Scientist: The target is the ParE1/3/4 toxin from Devosia enhydra: MRLRTSLPAKTDIKRLYRASILNFGLAQADRYYDGLDRHLQHIARFPSYGTLRPDLGNLRLSRYGSHHVIYRVDENEIVVLRVLHGHQDVGDAF

The starting nanobody is: QVQLVESGGGLVQVGGSLRLSCVVSGSDFRISLIGWYRQAPGKRREMVADILGSFIIDYAGSVKGRFTISRDNAKKTSYLQMNNVKPEDTGVYYCRLLGRYDYWGQGTQVTVSS

The two are predicted to dock like this:
């Protein structure tokens, strides 16, 4: 299934990537976010992989490392809505 | 020691096409966040497009629908395909790799002529 990233999700990922470079260096940041990219490819193949949250408008949550990938499955595509660190309050992000 | 080398610039007619390349060396591979920027004479350097992984692609509004950024990890190369070029696309084009200190190429000149 086609996967698309929303503008907020692009902002989340770029901000987290820059912070990772500053804290851990380029090589480690690249390995982590290369793995995130593969995780998104996995979601594209298995759209039901993340835990369904009917209480949040049928969003799905999938954990990758220290982050949660929050996405919606539409008729023809998957939309990544946010990428948030740890156990941030997902309700406040929406 | 990361180095970025742009190529493919030159003279192109209005409405024409040009493909720029940015070869990255001195890094083991895996170009994660590569951006293309341009600077016209007397103006600030501005973002044109960037790419992170397979899914994170952004364009400046002025080039959206006309330019396409891509990358080839095996060749450690980013491409900027410029279609339907306009006079305002004239400038020096730089590639950028995000690091602790940003890495920049030396730039390649693109000149759009009528």
């Amino acid at each position: 299934m086609r996967l698309r990233t929303s503008l907020p999700a692009k902002t989340d990922i770029k901000r987290l990537y820059r912070a990772s470079i500053l804290n851990f260096g380029l090589a480690q940041a690249d390995r982590y976010y290369d793995g995130l990219d593969r995780h998104l490819q996995h979601i594209a193949r298995f759209p039901s992989y993340g835990t369904l949250r009917p209480d949040l408008g049928n969003l799905r949550l999938s954990r990758y490392g220290s982050h949660h990938v929050i996405y919606r499955v539409d008729e023809n595509e998957i939309v990544v809505l946010r990428v948030l660190h740890g156990h941030q309050d997902v309700g406040d992000a929406f | 020691q990361v180095q970025l080398v742009e190529s493919g610039g030159g003279l192109v007619q209005v409405g024409g096409s040009l493909r720029l390349s940015c070869v990255v060396s001195g890094s083991d591979f895996r170009i994660s966040l590569i951006g293309w920027y341009r600077q016209a004479p007397g103006k600030r350097r501005e973002m044109v497009a960037d790419i992170l992984g397979s899914f994170i692609i952004d364009y400046a509004g002025s080039v959206k629908g006309r330019f396409t950024i891509s990358r080839d990890n095996a060749k450690k190369t980013s491409y900027l395909q410029m279609n339907n070029v306009k006079p305002e696309d004239t400038g020096v084009y730089y590639c950028r790799l995000l690091g602790r200190y940003d890495y920049w190429g030396q730039g390649t000149q693109v000149t759009v002529s009528s």

How does it sit?

Colleague: Mostly against helices. Its CDR2 sets F55 among target L3, D37, L40 and Q41, while binder D50 and D58 pair with target lysines. CDR1 reaches target Y17, D30 and D34, and CDR3 lies along target Y17 to L22. Numbering is sequential along each chain, not by an antibody scheme. All structures, and all gains, losses or ties in binding, are computed rather than measured.

Scientist: Does F55G qualify as an improvement?

Colleague: It doesn't; predicted binding falls sharply. Glycine removes the ring that rests against target L3, D37, L40 and Q41, and the mutant has no reliable pose. That suggests the ring is an anchor.

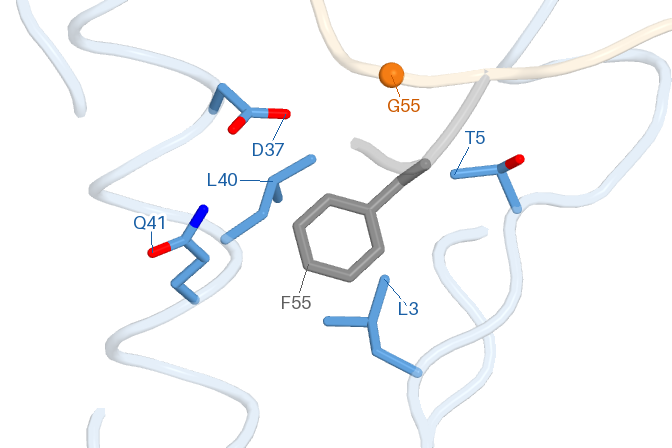
F55G laid onto the earlier pose, with the old side chain gray, the new orange, and target L3, T5, D37, L40 and Q41 blue. Here and below, any dashes link polar atoms that lie close in one sampled model; the text goes by what most predictions agree on, which may be fewer bonds.

Scientist: What is the net effect of G53S/G99Y?

Colleague: A predicted loss. The glycines only graze target D37 and I21, respectively. Larger residues may crowd the interface, but the mutant's placement is uncertain and this pair can't apportion blame.

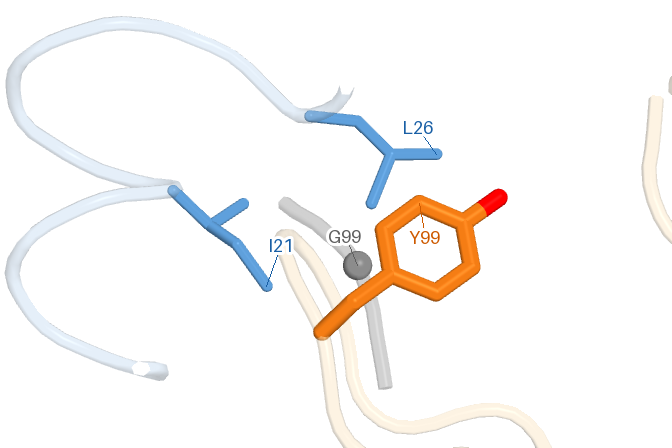
G99Y with target I21 and L26.

Scientist: Is F55H tighter or looser?

Colleague: Neither; predicted affinity is about level, so F55 stays. Histidine hydrogen-bonds to target D37 but gives up L3, T5 and L40, and binder I56 loses contacts too. The polar gains may offset the lost packing.

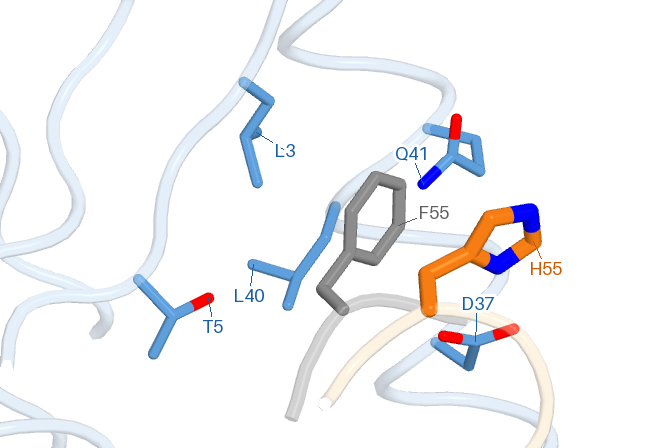
F55H with target L3, T5, D37, L40 and Q41.

Scientist: What should I expect from D58Y?

Colleague: Binding is expected to weaken. Aspartate forms salt bridges with target K10 and K14, which neutral tyrosine cannot do. No dependable pose emerges, so lost charge pairing is only a plausible cause.

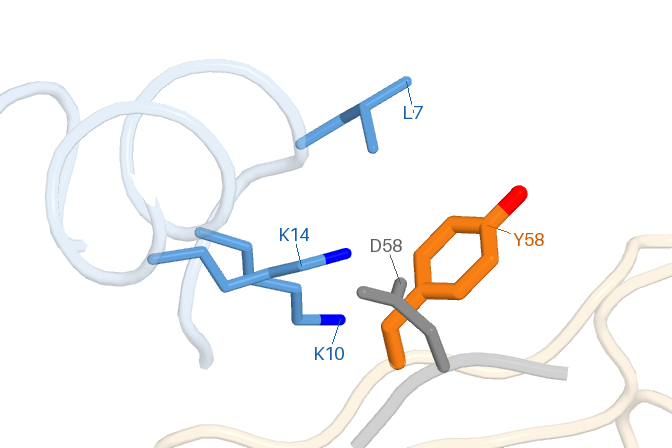
D58Y with target L7, K10 and K14.

Scientist: How does I56V bind compared with the start?

Colleague: Far more tightly, by prediction, and it becomes the baseline. Valine, one carbon smaller, leaves target T5 but keeps K10, I13 and K14, while binder I31 gains contact with target D37. The shorter branch may let the loop seat better.

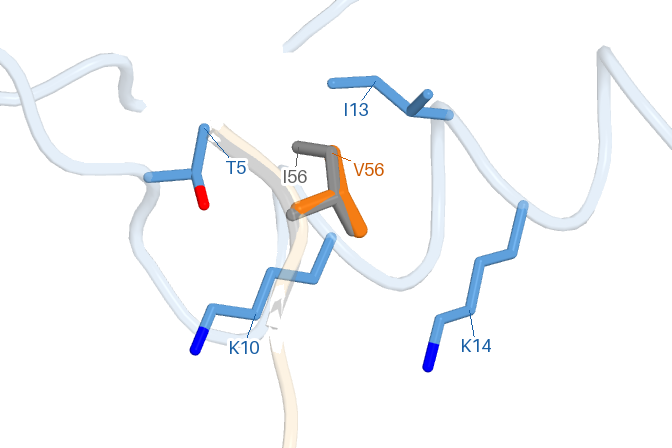
I56V with target T5, K10, I13 and K14.

Scientist: Sort V56L/R100I for me: stronger, weaker or unchanged?

Colleague: Much weaker, as modelled. Leucine retains target K10 and I13 but loses K14. Isoleucine drops arginine's hydrogen bond to the target's L22 backbone, and binder I31 leaves target D37. Either swap could be responsible.

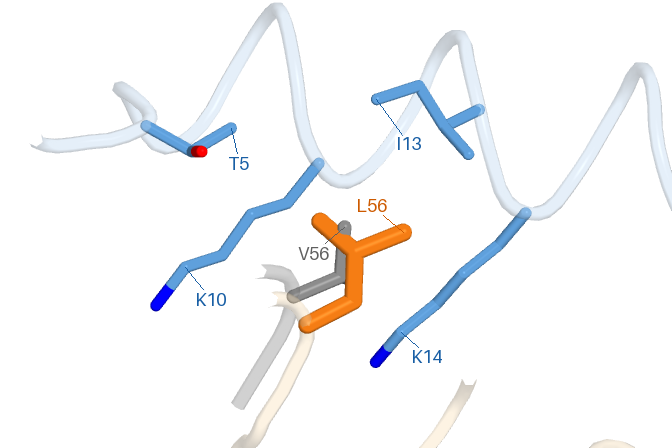
V56L with target T5, K10, I13 and K14.

Scientist: If I keep only improvements, does F55V qualify?

Colleague: No, computed binding drops steeply. Of the ring's target partners, valine keeps only L40, and the backbone hydrogen bond to T5 disappears. Despite new contacts from binder S54 and D58, valine seems too short to fill this site.

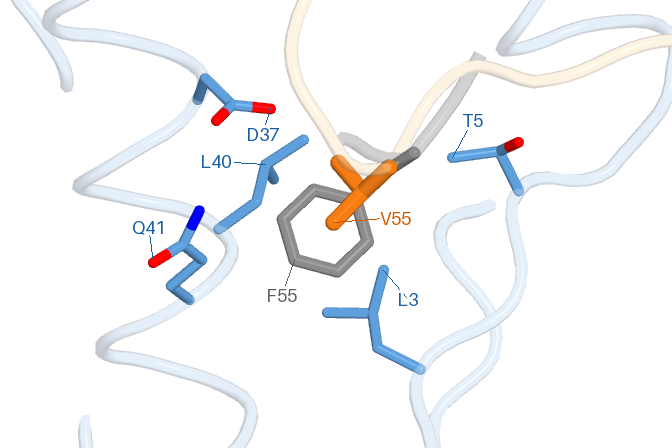
F55V with target L3, T5, D37, L40 and Q41.

Scientist: What is the net effect of G99Y alone?

Colleague: A large predicted loss. Tyrosine lies against target I21 and L26, where glycine only brushed I21. But binder S32 loses its hydrogen bond to target D30, and binder I31 and L98 part from target D37 and R18. The bulk may displace the surrounding interface.

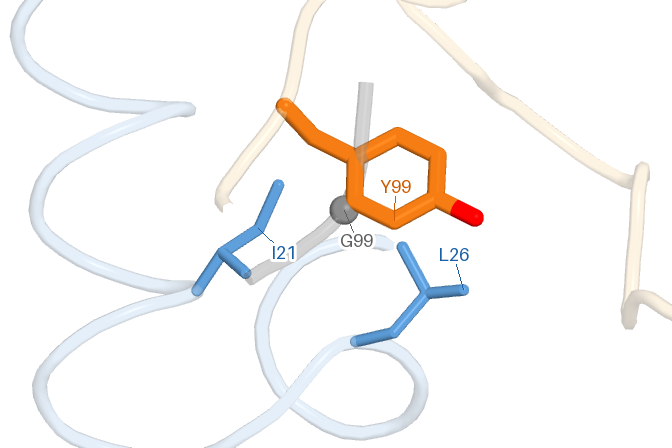
G99Y with target I21 and L26.

Scientist: And G53S alone, tighter or looser?

Colleague: Looser, in the prediction. Serine turns a glancing contact with target D37 into a hydrogen bond, but binder S54 loses its backbone bond to that aspartate, and binder I31 leaves target Y33 and D37. Glycine may permit a loop shape that suits its neighbours.

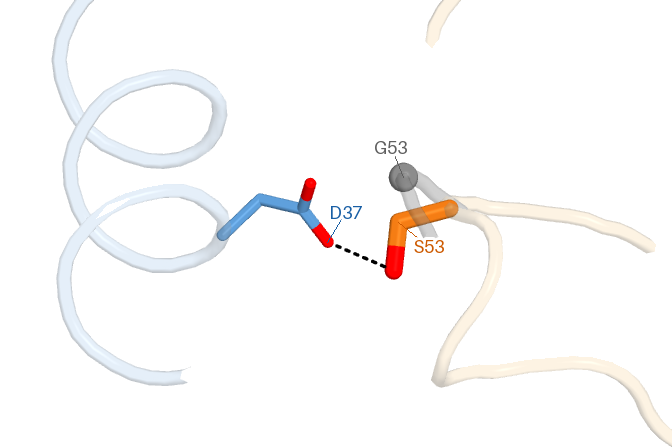
G53S with target D37.

Scientist: What is the expected outcome of L33F/S54G?

Colleague: Binding is expected to suffer badly, and no trustworthy pose is found. In the baseline, L33 touches target Y17 and S54 hydrogen-bonds to target D37. The ring might crowd, or the hydroxyl might be missed; the effects can't be separated.

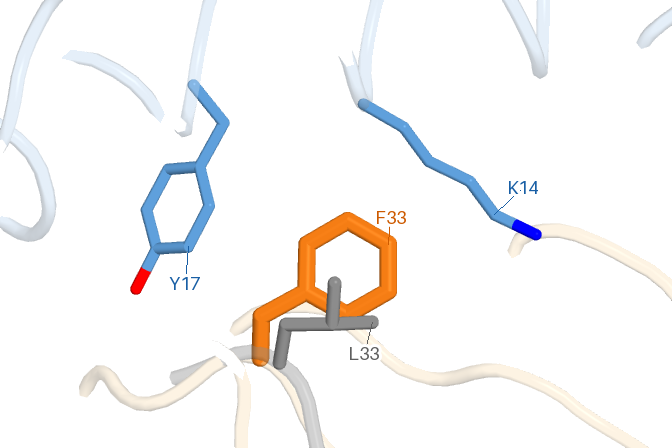
L33F with target K14 and Y17.

Scientist: How does V56T compare with the baseline?

Colleague: It is predicted to bind more weakly. Threonine keeps target K10 and K14 but loses I13, perhaps because a hydroxyl suits that hydrophobic neighbour less than a methyl does. Elsewhere, binder F29, S32 and L52 gain contacts while I31 sheds them.

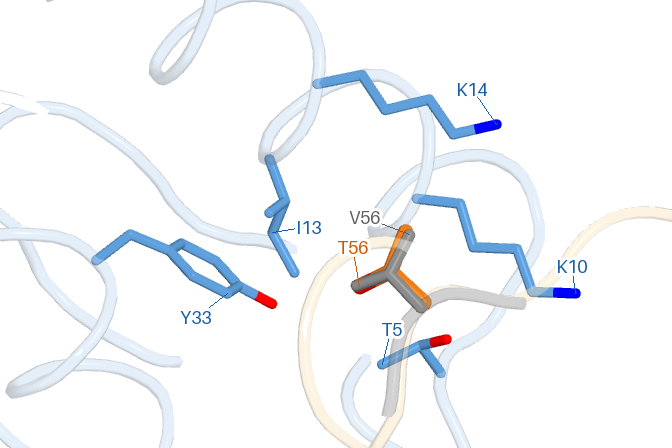
V56T with target T5, K10, I13, K14 and Y33.

Scientist: Is R96K/L98V stronger, weaker or unchanged?

Colleague: Stronger, as computed, and both swaps join I56V in the baseline. Lysine still puts a positive charge near target R18, and valine only skims target Y17, R18 and I21, which leucine pressed against. The contacts don't explain the gain, and neither swap can claim it alone.

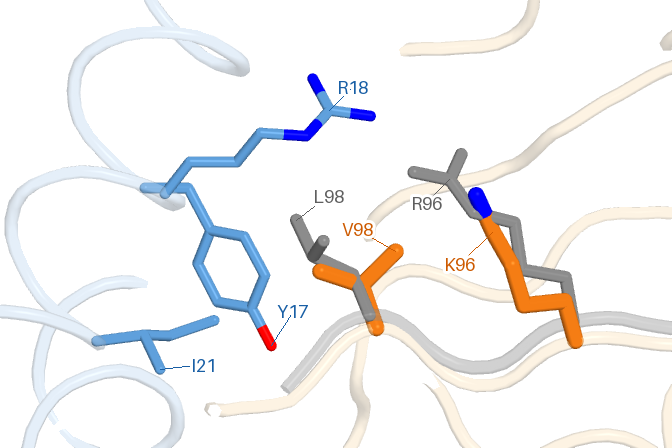
R96K/L98V with target Y17, R18 and I21.

Scientist: Does I31R/S54R count as an improvement?

Colleague: It doesn't; predicted binding is about flat, so the baseline stands. R31 forms a salt bridge with target D34, which isoleucine hardly reached. R54 replaces serine's hydrogen bonds to target D37 with a salt bridge and also bonds to Q41. The cost of desolvating and ordering long side chains may cancel those gains.

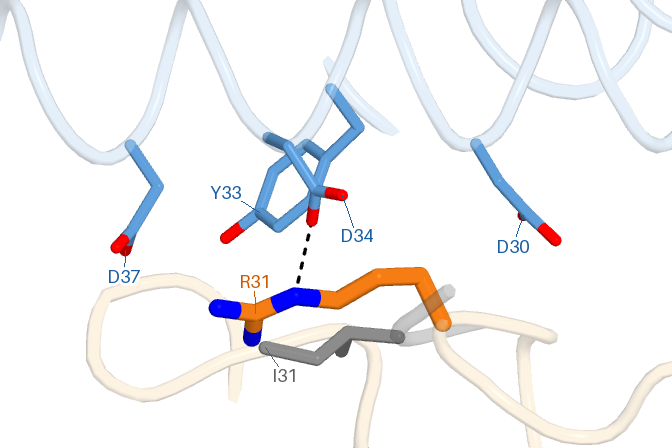
I31R with target D30, Y33, D34 and D37.

Scientist: What does F55Y do on balance?

Colleague: Essentially nothing to predicted binding, and F55 stays. Tyrosine loses target D37 but keeps L3, L40, Q41 and the backbone bond to T5. The shared ring apparently does most of the work.

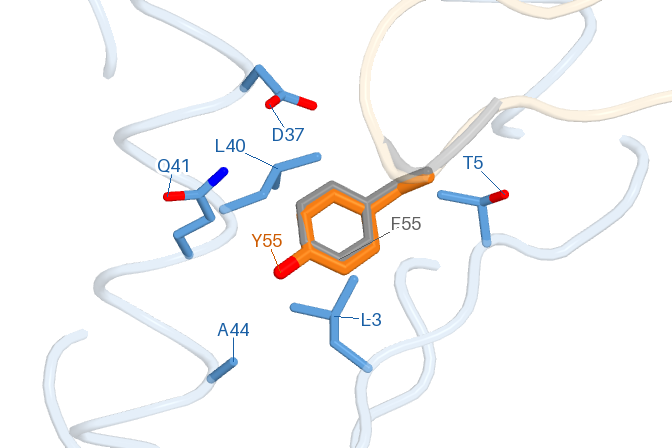
F55Y with target L3, T5, D37, L40, Q41 and A44.

Scientist: Is F29V a tighter or looser binder?

Colleague: Tighter, as modelled, so it joins the baseline. Phenylalanine touched target L26, whereas valine has no lasting target contact. Binder L52 and V56 now reach target Y33, though binder S54 loses its backbone bond to target D37. The benefit may be indirect, through how the loops settle.

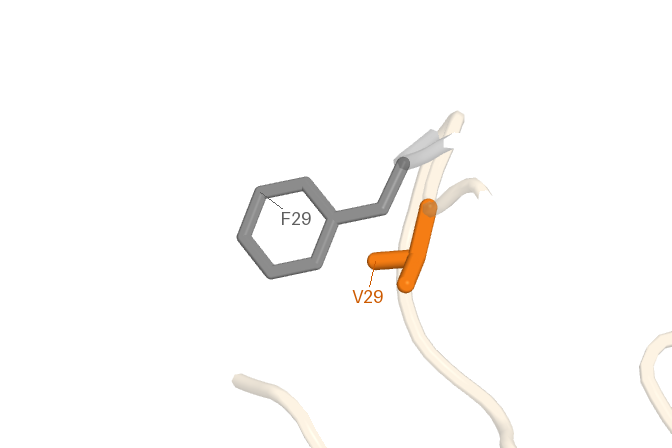
F29V, with the old binder laid onto the new pose and no target residue close enough to draw.

Scientist: What should I expect from L33N/F55K?

Colleague: Severely impaired binding is predicted, with no reliable placement. L33 lay against target K14 and Y17, and F55 against the patch around target L3 and L40. Polar replacements probably suit this packing poorly, though neither swap is isolated.

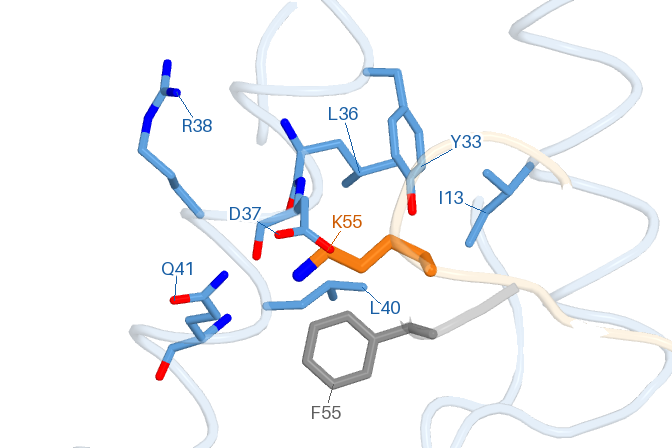
F55K laid onto the earlier pose, with target I13, Y33, L36, D37, R38, L40 and Q41.

Scientist: How does I57L bind compared with the baseline?

Colleague: Far more weakly, by prediction. Leucine keeps the backbone hydrogen bond to target K10 and adds contact with K10 and K14. Despite further gains elsewhere, binder F55 loses its bond to target T5, and binder V56 leaves target I13 and K14. The altered branching may unseat those neighbours.

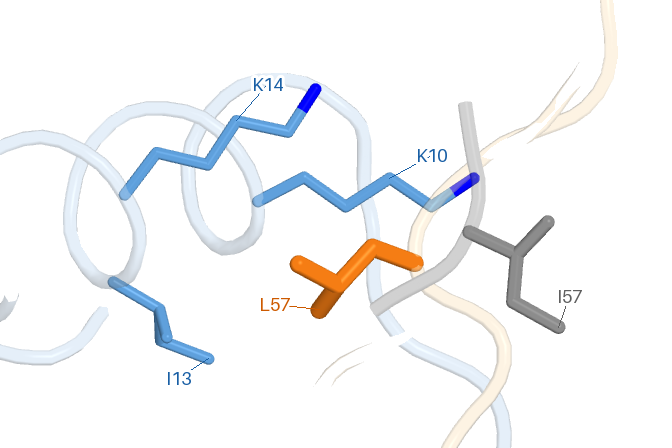
I57L with target K10, I13 and K14.

Scientist: Which design comes out best?

Colleague: F29V/I56V/R96K/L98V, predicted to bind far better than the start, with a confidently modelled interface: QVQLVESGGGLVQVGGSLRLSCVVSGSDVRISLIGWYRQAPGKRREMVADILGSFVIDYAGSVKGRFTISRDNAKKTSYLQMNNVKPEDTGVYYCKLVGRYDYWGQGTQVTVSS

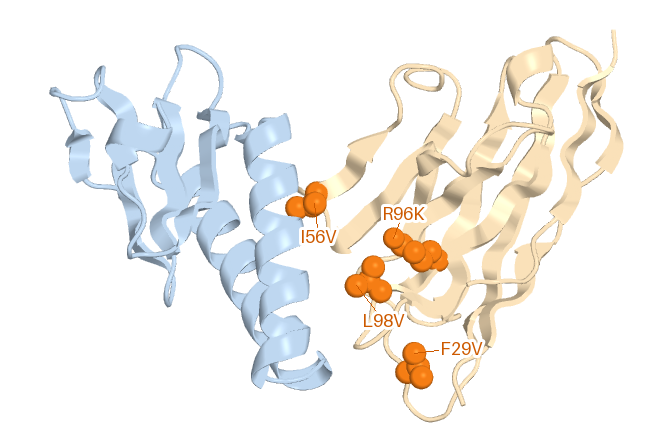
The final complex, with the target pale blue, the binder pale orange and side chains that differ from the start as orange spheres.

Scientist: So what does this target want from a binder?

Colleague: The predictions favor a closely fitted CDR2. Binder position 55 wants a ring beside target L3, D37, L40 and Q41: phenylalanine, with tyrosine or histidine about equal. Position 56 does best with small, hydrophobic valine against target I13 and its nearby lysines. Glycine at 53 and isoleucine at 57 appear to preserve the loop's fit.

Around that core, the favored design pairs binder D50 with target K14, D58 with target K10 and K14, R30 with target D34, and D102 with target R18. Binder S32 and S54 hydrogen-bond to target D30 and D37, while binder L33 and L52 cover target Y17. Of these, only D58 is probed alone. Valine at binder position 29 is also favored, as are K96 and V98 together.

The predictions argue against a small residue at 55, threonine at 56, and tyrosine at 58 or 99. They also caution against chasing extra contacts: added salt bridges can leave predicted binding flat, and new packing can come at the expense of a neighbour's.